The surface covered by the binder was a largely nonpolar patch, formed by several loops and a short stretch of helix, on a bacterial oxidoreductase of the short-chain dehydrogenase/reductase family. All structures and binding outcomes described here were computed, and none was measured.

Target sequence: MNIPDNWQPQDTLLDKRVILVTGAASGIGAATAKRCATAGATVILLDKSVPGLEQVYDEIESAGHAQPAIYPMDLEGASEKDYADLAETVEREFGQLDGLLHNAAMLGALVPMAHFETELWYKIMQINLNAPFLMTRACLELLMKSDDASVVFNSDAVGRHGKAYWGAYGISKAGLENLMQVLADEMETNTTVRFNSYDPGPVMTALRALAYPGEAPGKVPEPDEVIDPLLYLLSADSKNITGQQFSLGKNTTV

Starting minibinder, 64 residues: GEPDYPKFKKDLEEAYSRLFGQPVEVLSIELLGQTKEEFYLKIRYYFKSESEEDYKELDIVVEK

In the starting model, the binder's first helix lay across target A209, L210 and P213, and its third strand made a backbone hydrogen bond with target A211. Its first two strands reached target L110, V111, K163, Y165 and W166. Each candidate was made from the running best, initially this design, and compared with it.

## Candidate 1: V62M

For the V62M variant, the interface was predicted to bind better. Valine, in the binder's third strand, had made no lasting contact, whereas methionine lay against target P213 and G214. The longer side chain probably reached surface that valine could not. The edit was carried forward.

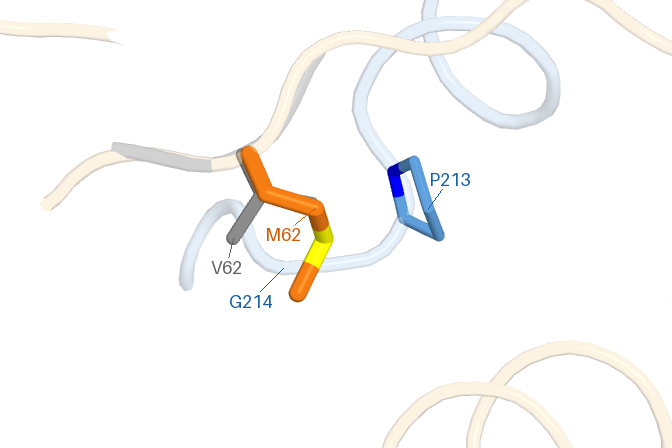
Binder edit V62M beside target P213 and G214, with the old side chain in gray, the new one in orange and target residues in blue. These views use one predicted model apiece and draw its polar contacts as dashes; the text counts only contacts that most of the models share.

## Candidate 2: Y16F

Binding was evaluated for Y16F, which hurt predicted affinity. Tyrosine in the binder's first helix had rested on target L210 and P213 and hydrogen-bonded to the L210 backbone. With phenylalanine, which lacks only the hydroxyl, the binder could not be placed reliably, suggesting that this bond helped anchor the helix. Y16 was retained.

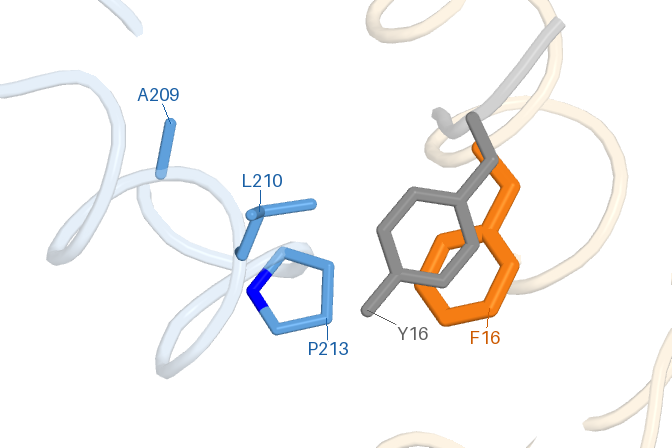
Binder edit Y16F beside target A209, L210 and P213.

## Candidate 3: D11I

Once D11I was made, the running best was outperformed in predicted binding. Aspartate in the first helix had no stable target contact, and isoleucine only grazed target G214. Removing a charge near a nonpolar surface may have helped, but so faint a contact explained little. The edit was kept.

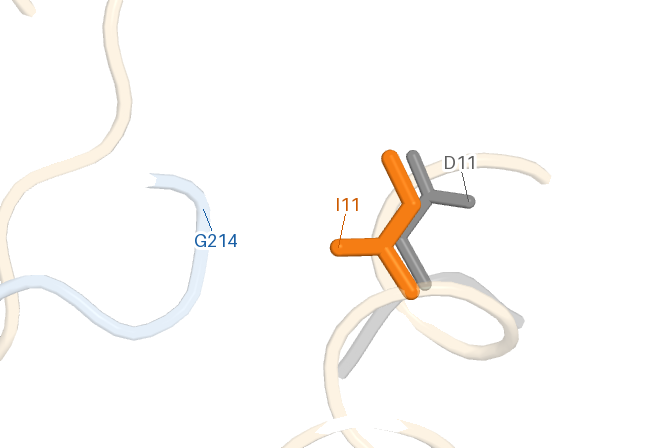
Binder edit D11I beside target G214.

## Candidate 4: L58Q

Against the running best, the L58Q variant won on computed affinity. Both side chains, projecting from the third strand, lay against target L210, so the contacts did not account for the gain. L58Q joined V62M and D11I.

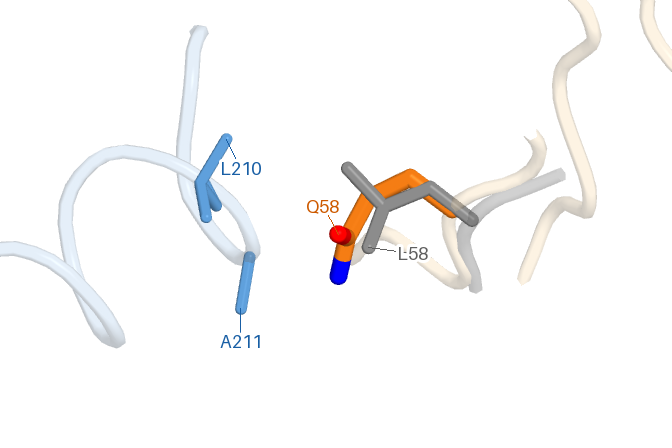
Binder edit L58Q beside target L210 and A211.

## Candidate 5: A15M

With A15M in place, predicted binding fell. In the running best, this first-helix alanine sat against target P213, and methionine found no additional partner. The space between helix and proline probably suited a small side chain. Alanine stayed.

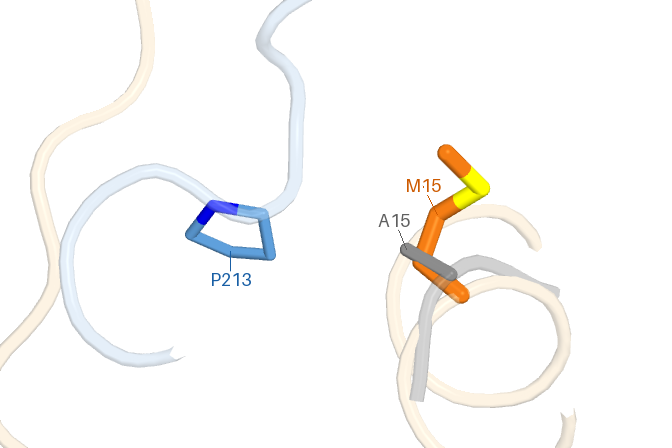
Binder edit A15M beside target P213.

## Candidate 6: I60L

Predicted affinity for I60L was compromised. Both third-strand residues contacted target A211 and P213. Isoleucine branches at the beta carbon, next to the backbone, and favors strands, so its isomer may have fitted the site or supported the strand less well. The edit was dropped.

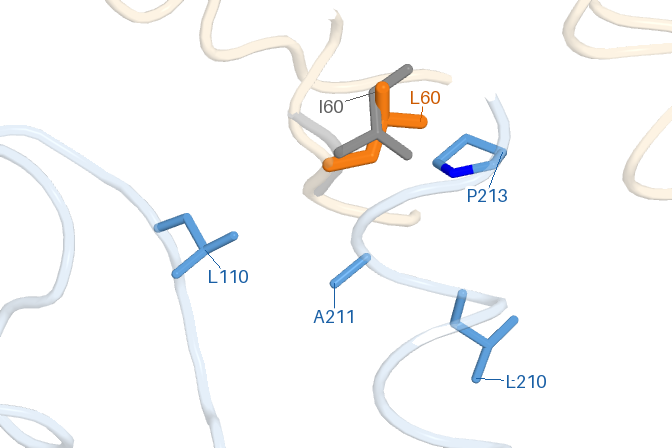
Binder edit I60L beside target L110, L210, A211 and P213.

## Candidate 7: E63W

For the E63W variant, modelled binding was about the same. Glutamate, near the end of the third strand, had brushed target K219, while tryptophan settled against target Y212. Trading a marginal contact between opposite charges for an aromatic one apparently brought no net benefit, and E63 remained.

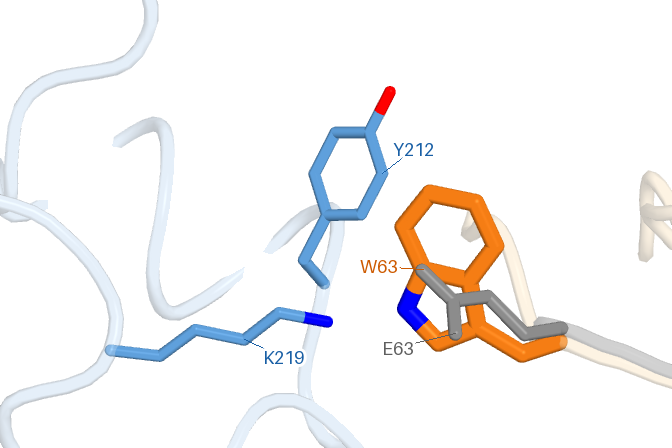
Binder edit E63W beside target Y212 and K219.

## Candidate 8: L12I+D59N

Binding was evaluated for L12I+D59N, which helped in the prediction. Binder position 12, in the first helix, stayed against target P213. In the third strand, D59 had hydrogen-bonded to the backbone of target L110, whereas N59 lightly touched target A109, L110, V111, L210 and A211. Binder L32 also regained its starting contact with target V111.

Shedding a charge among nonpolar residues may have outweighed the lost hydrogen bond, or isoleucine may have fitted the proline better. Neither edit could be credited alone, and both were carried forward.

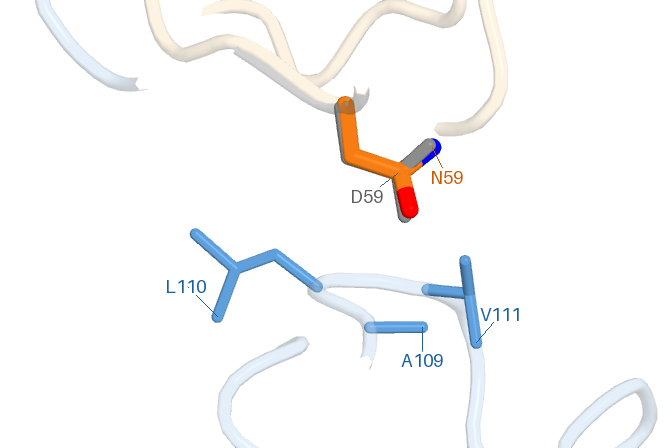
Binder edit D59N beside target A109, L110 and V111.

## Candidate 9: V61F

When V61F was made, the running best remained by far the better predicted binder. Like valine, phenylalanine in the third strand made the backbone hydrogen bond with target A211 and touched Y212, and it also reached target L110, Y165 and W166. Binder Y40 and N59 gained hydrogen bonds to the target backbone.

However, binder L32 lost target V111, and binder Q34 and T35 lost target Y165. The ring probably won its contacts by displacing the first strand and adjoining loop. The edit was rejected.

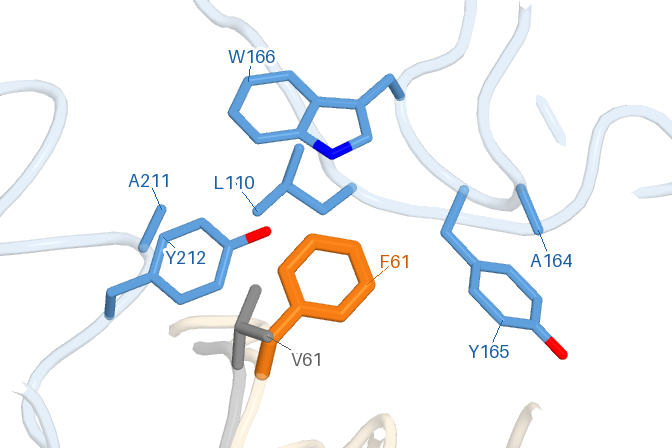
Binder edit V61F beside target L110, Y165, W166, A211 and Y212.

## Candidate 10: T35D+N59P

Against the running best, the T35D+N59P variant roughly tied on predicted affinity. Binder loop residue T35 had leaned on target Y165, whereas aspartate only skimmed target K163. Proline replaced the light contacts of N59 with firmer ones to target A109 and L110, while binder Y40 lost its packing against target W166. Gains and losses may have cancelled, and neither edit was kept.

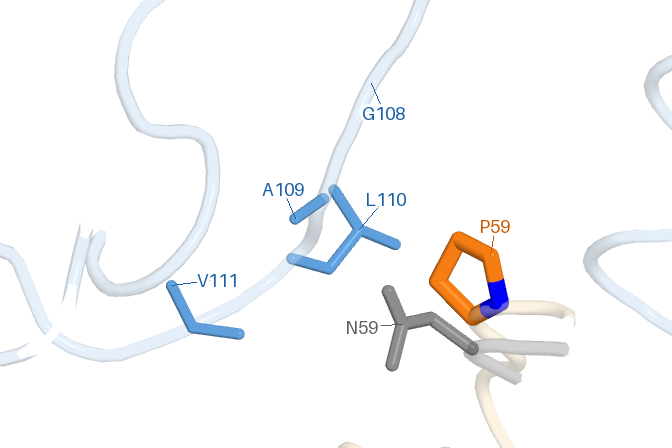
Binder edit N59P beside target G108, A109, L110 and V111.

## Candidate 11: L32F+I60K

With L32F+I60K in place, predicted binding fell sharply. Binder L32, in the first strand, had covered target V111, and I60 had covered target A211 and P213. The variant had no dependable modelled position on the target. Burying lysine's charge on a nonpolar surface was a plausible cause, although the bulkier phenylalanine could have contributed. Both edits were discarded.

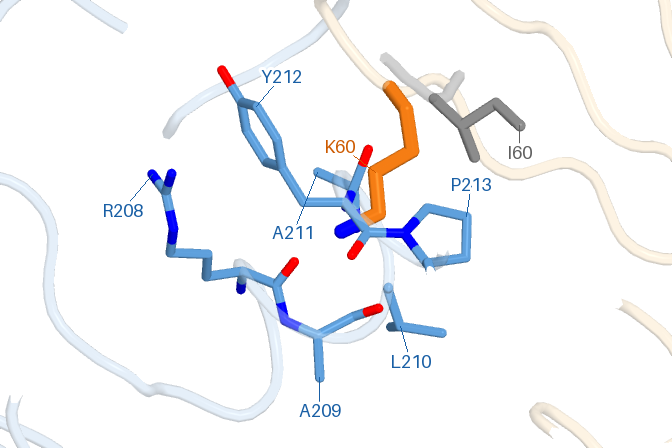
Binder edit I60K, with the variant laid onto the earlier design's pose, beside target R208 through P213.

## Candidate 12: I60V+V61T

Computed affinity for I60V+V61T was severely compromised. The shorter valine at binder position 60 kept target P213 but lost A211. Threonine preserved the backbone bond to target A211 and the contact with Y212, yet binder Y40 lost both its hydrogen bond and its packing with target W166. Together, the edits may have left the third strand too little nonpolar surface to seat the sheet. Neither was kept.

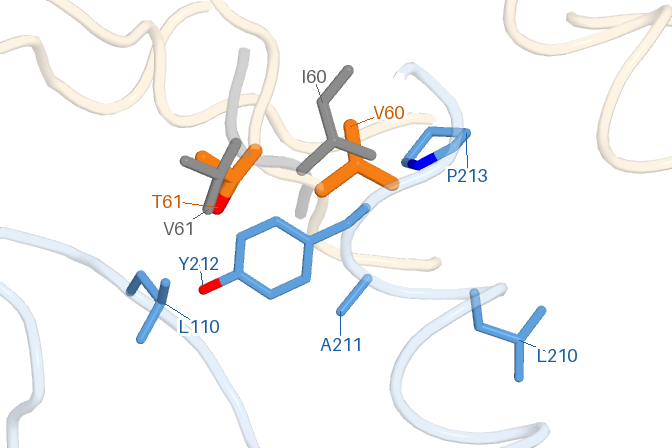
Binder edits I60V+V61T beside target L110, A211, Y212 and P213.

## Candidate 13: Q34W+Y40W

For the Q34W+Y40W variant, the interface was predicted to bind far worse. First-strand Q34 had made a backbone hydrogen bond with target Y165, but W34 held no consistent contact. Second-strand Y40 had nestled among target L110, Y165 and W166 and hydrogen-bonded to W166, while W40 kept only Y165.

Binder V61 gained target L110, but binder L32 lost V111, I60 lost A211, and E38 lost its salt bridge to K163. Such scattered losses suggested that one or both large rings had shifted the sheet. The pair was rejected.

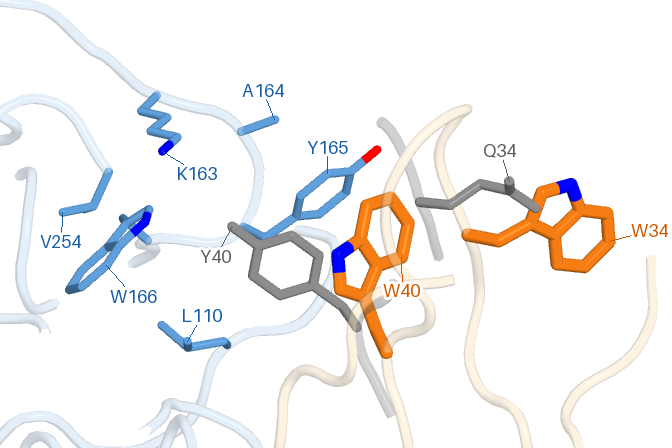
Binder edits Q34W+Y40W beside target L110, K163, Y165 and W166.

## Candidate 14: I12L+M62I

Binding was evaluated for I12L+M62I, which hurt modelled affinity. Leucine still met target P213, but isoleucine at binder position 62 lost methionine's hold on P213 and G214. Binder E63 also came near the like-charged target E215. Isoleucine, like valine before it, seemed too short at position 62, although the return to L12 may have shared the cost. Both edits were dropped.

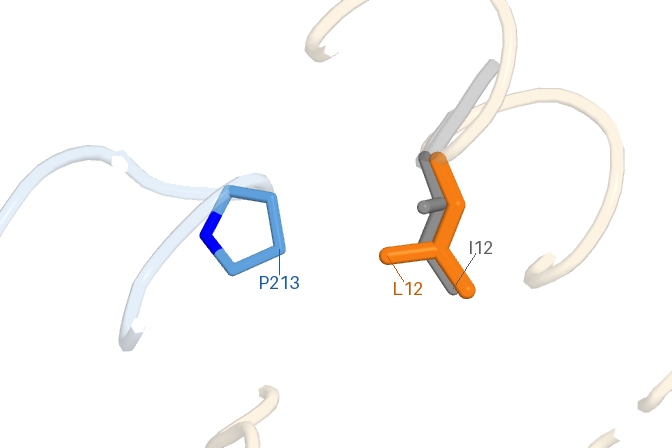
Binder edit I12L beside target P213.

## Candidate 15: V61M

After V61M, the running best was still expected to be the better binder. Methionine retained valine's backbone bond to target A211 and its contact with Y212, but binder Y40 no longer lay against target W166. As with phenylalanine, extra bulk here appeared to disturb neighboring contacts. Valine stayed.

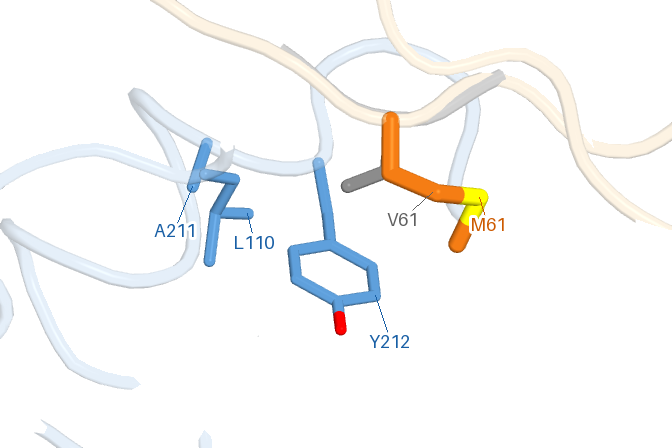
Binder edit V61M beside target L110, A211 and Y212.

## Candidate 16: I12E+F20I

Against the running best, the I12E+F20I variant lost heavily on predicted affinity. In the first helix, glutamate scarcely reached target P213, which I12 had covered, and I20 gave up the contact of F20 with target L210. Binder M62 lost target G214, and binder E63 approached the like charge of target E215. The added charge, the missing ring or both probably loosened the helix's nonpolar grip. Neither edit was kept.

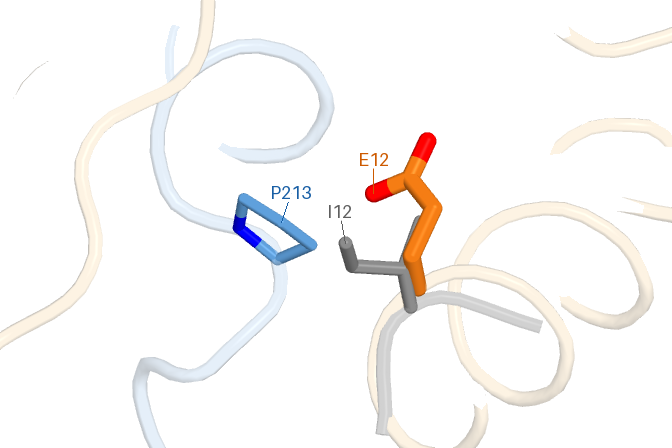
Binder edit I12E beside target P213.

## Candidate 17: Q58M

With Q58M in place, computed binding stayed about level. Methionine kept glutamine's contact with target L210 and added A211. Since a nonpolar residue did as well, glutamine's earlier advantage over leucine may have come from length and flexibility more than polarity. Q58 remained.

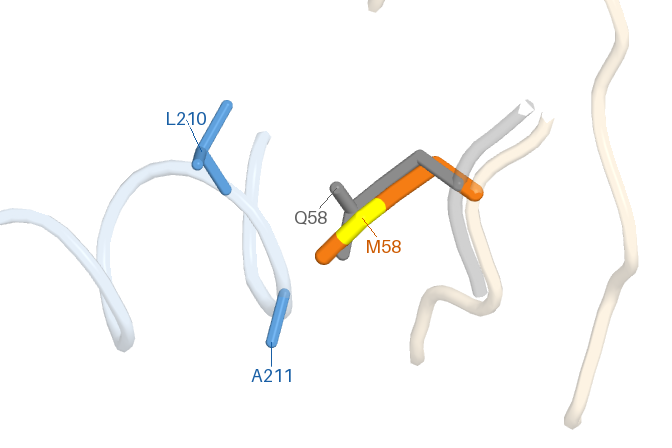
Binder edit Q58M beside target L210 and A211.

## Candidate 18: L32M+M62W

Predicted affinity for L32M+M62W was essentially unaltered. Methionine took over leucine's contact with target V111, while tryptophan at binder position 62 kept target G214 but lost P213. Binder N59 settled against target L110, and binder E63 neared the negatively charged target E215. These changes seemed to balance, and the pair was not adopted.

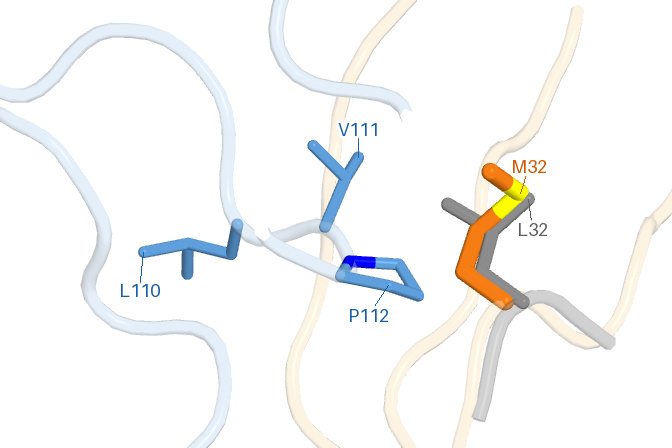
Binder edit L32M beside target L110, V111 and P112.

## The overall best design

The best design was candidate 8, which carried D11I+L12I+L58Q+D59N+V62M. It was predicted to bind far better than the start, and its interface was modelled with confidence.

Final sequence: GEPDYPKFKKIIEEAYSRLFGQPVEVLSIELLGQTKEEFYLKIRYYFKSESEEDYKEQNIVMEK

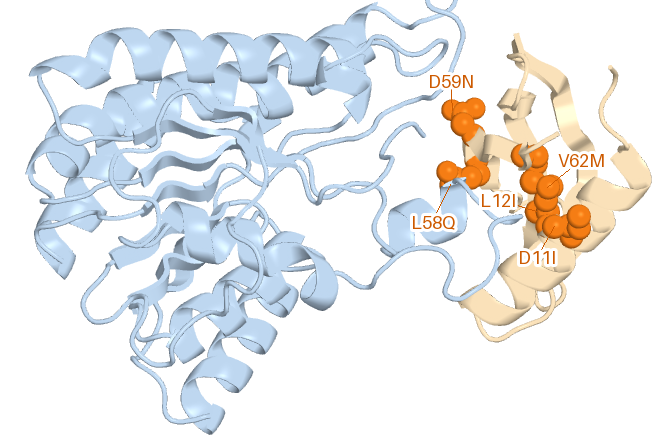
The whole final complex, with the target in pale blue, the binder in pale orange and the side chains that differ from the start as orange spheres.

The predictions favored close nonpolar cover of target A209 through G214. The binder's helix supplied it with I12, a small A15, L19 and F20, along with Y16, whose hydroxyl appeared important for bonding to the target backbone. In the third strand, they favored beta-branched, nonpolar I60 and V61, flanked by longer, flexible side chains: glutamine or methionine at 58 and methionine at 62. Isoleucine was preferred to aspartate at 11, while I12 and neutral N59 were supported only as a pair.

Elsewhere, the favored interface placed binder Y40 among target L110, Y165 and W166, binder L32 on V111, and binder Q34 and T35 at Y165. Binder E38 and E63 formed salt bridges with target K163 and K219, although E63 had been replaceable in an earlier design.

The predictions disfavored removing the hydroxyl at binder position 16, enlarging 15 or 61, and reshaping 60. Paired edits also warned against charge at 12 or 60, loss of the ring at 20, a polar residue at 61 and tryptophans at 34 and 40. Added bulk was favored where it reached uncovered surface and left the existing contacts in place.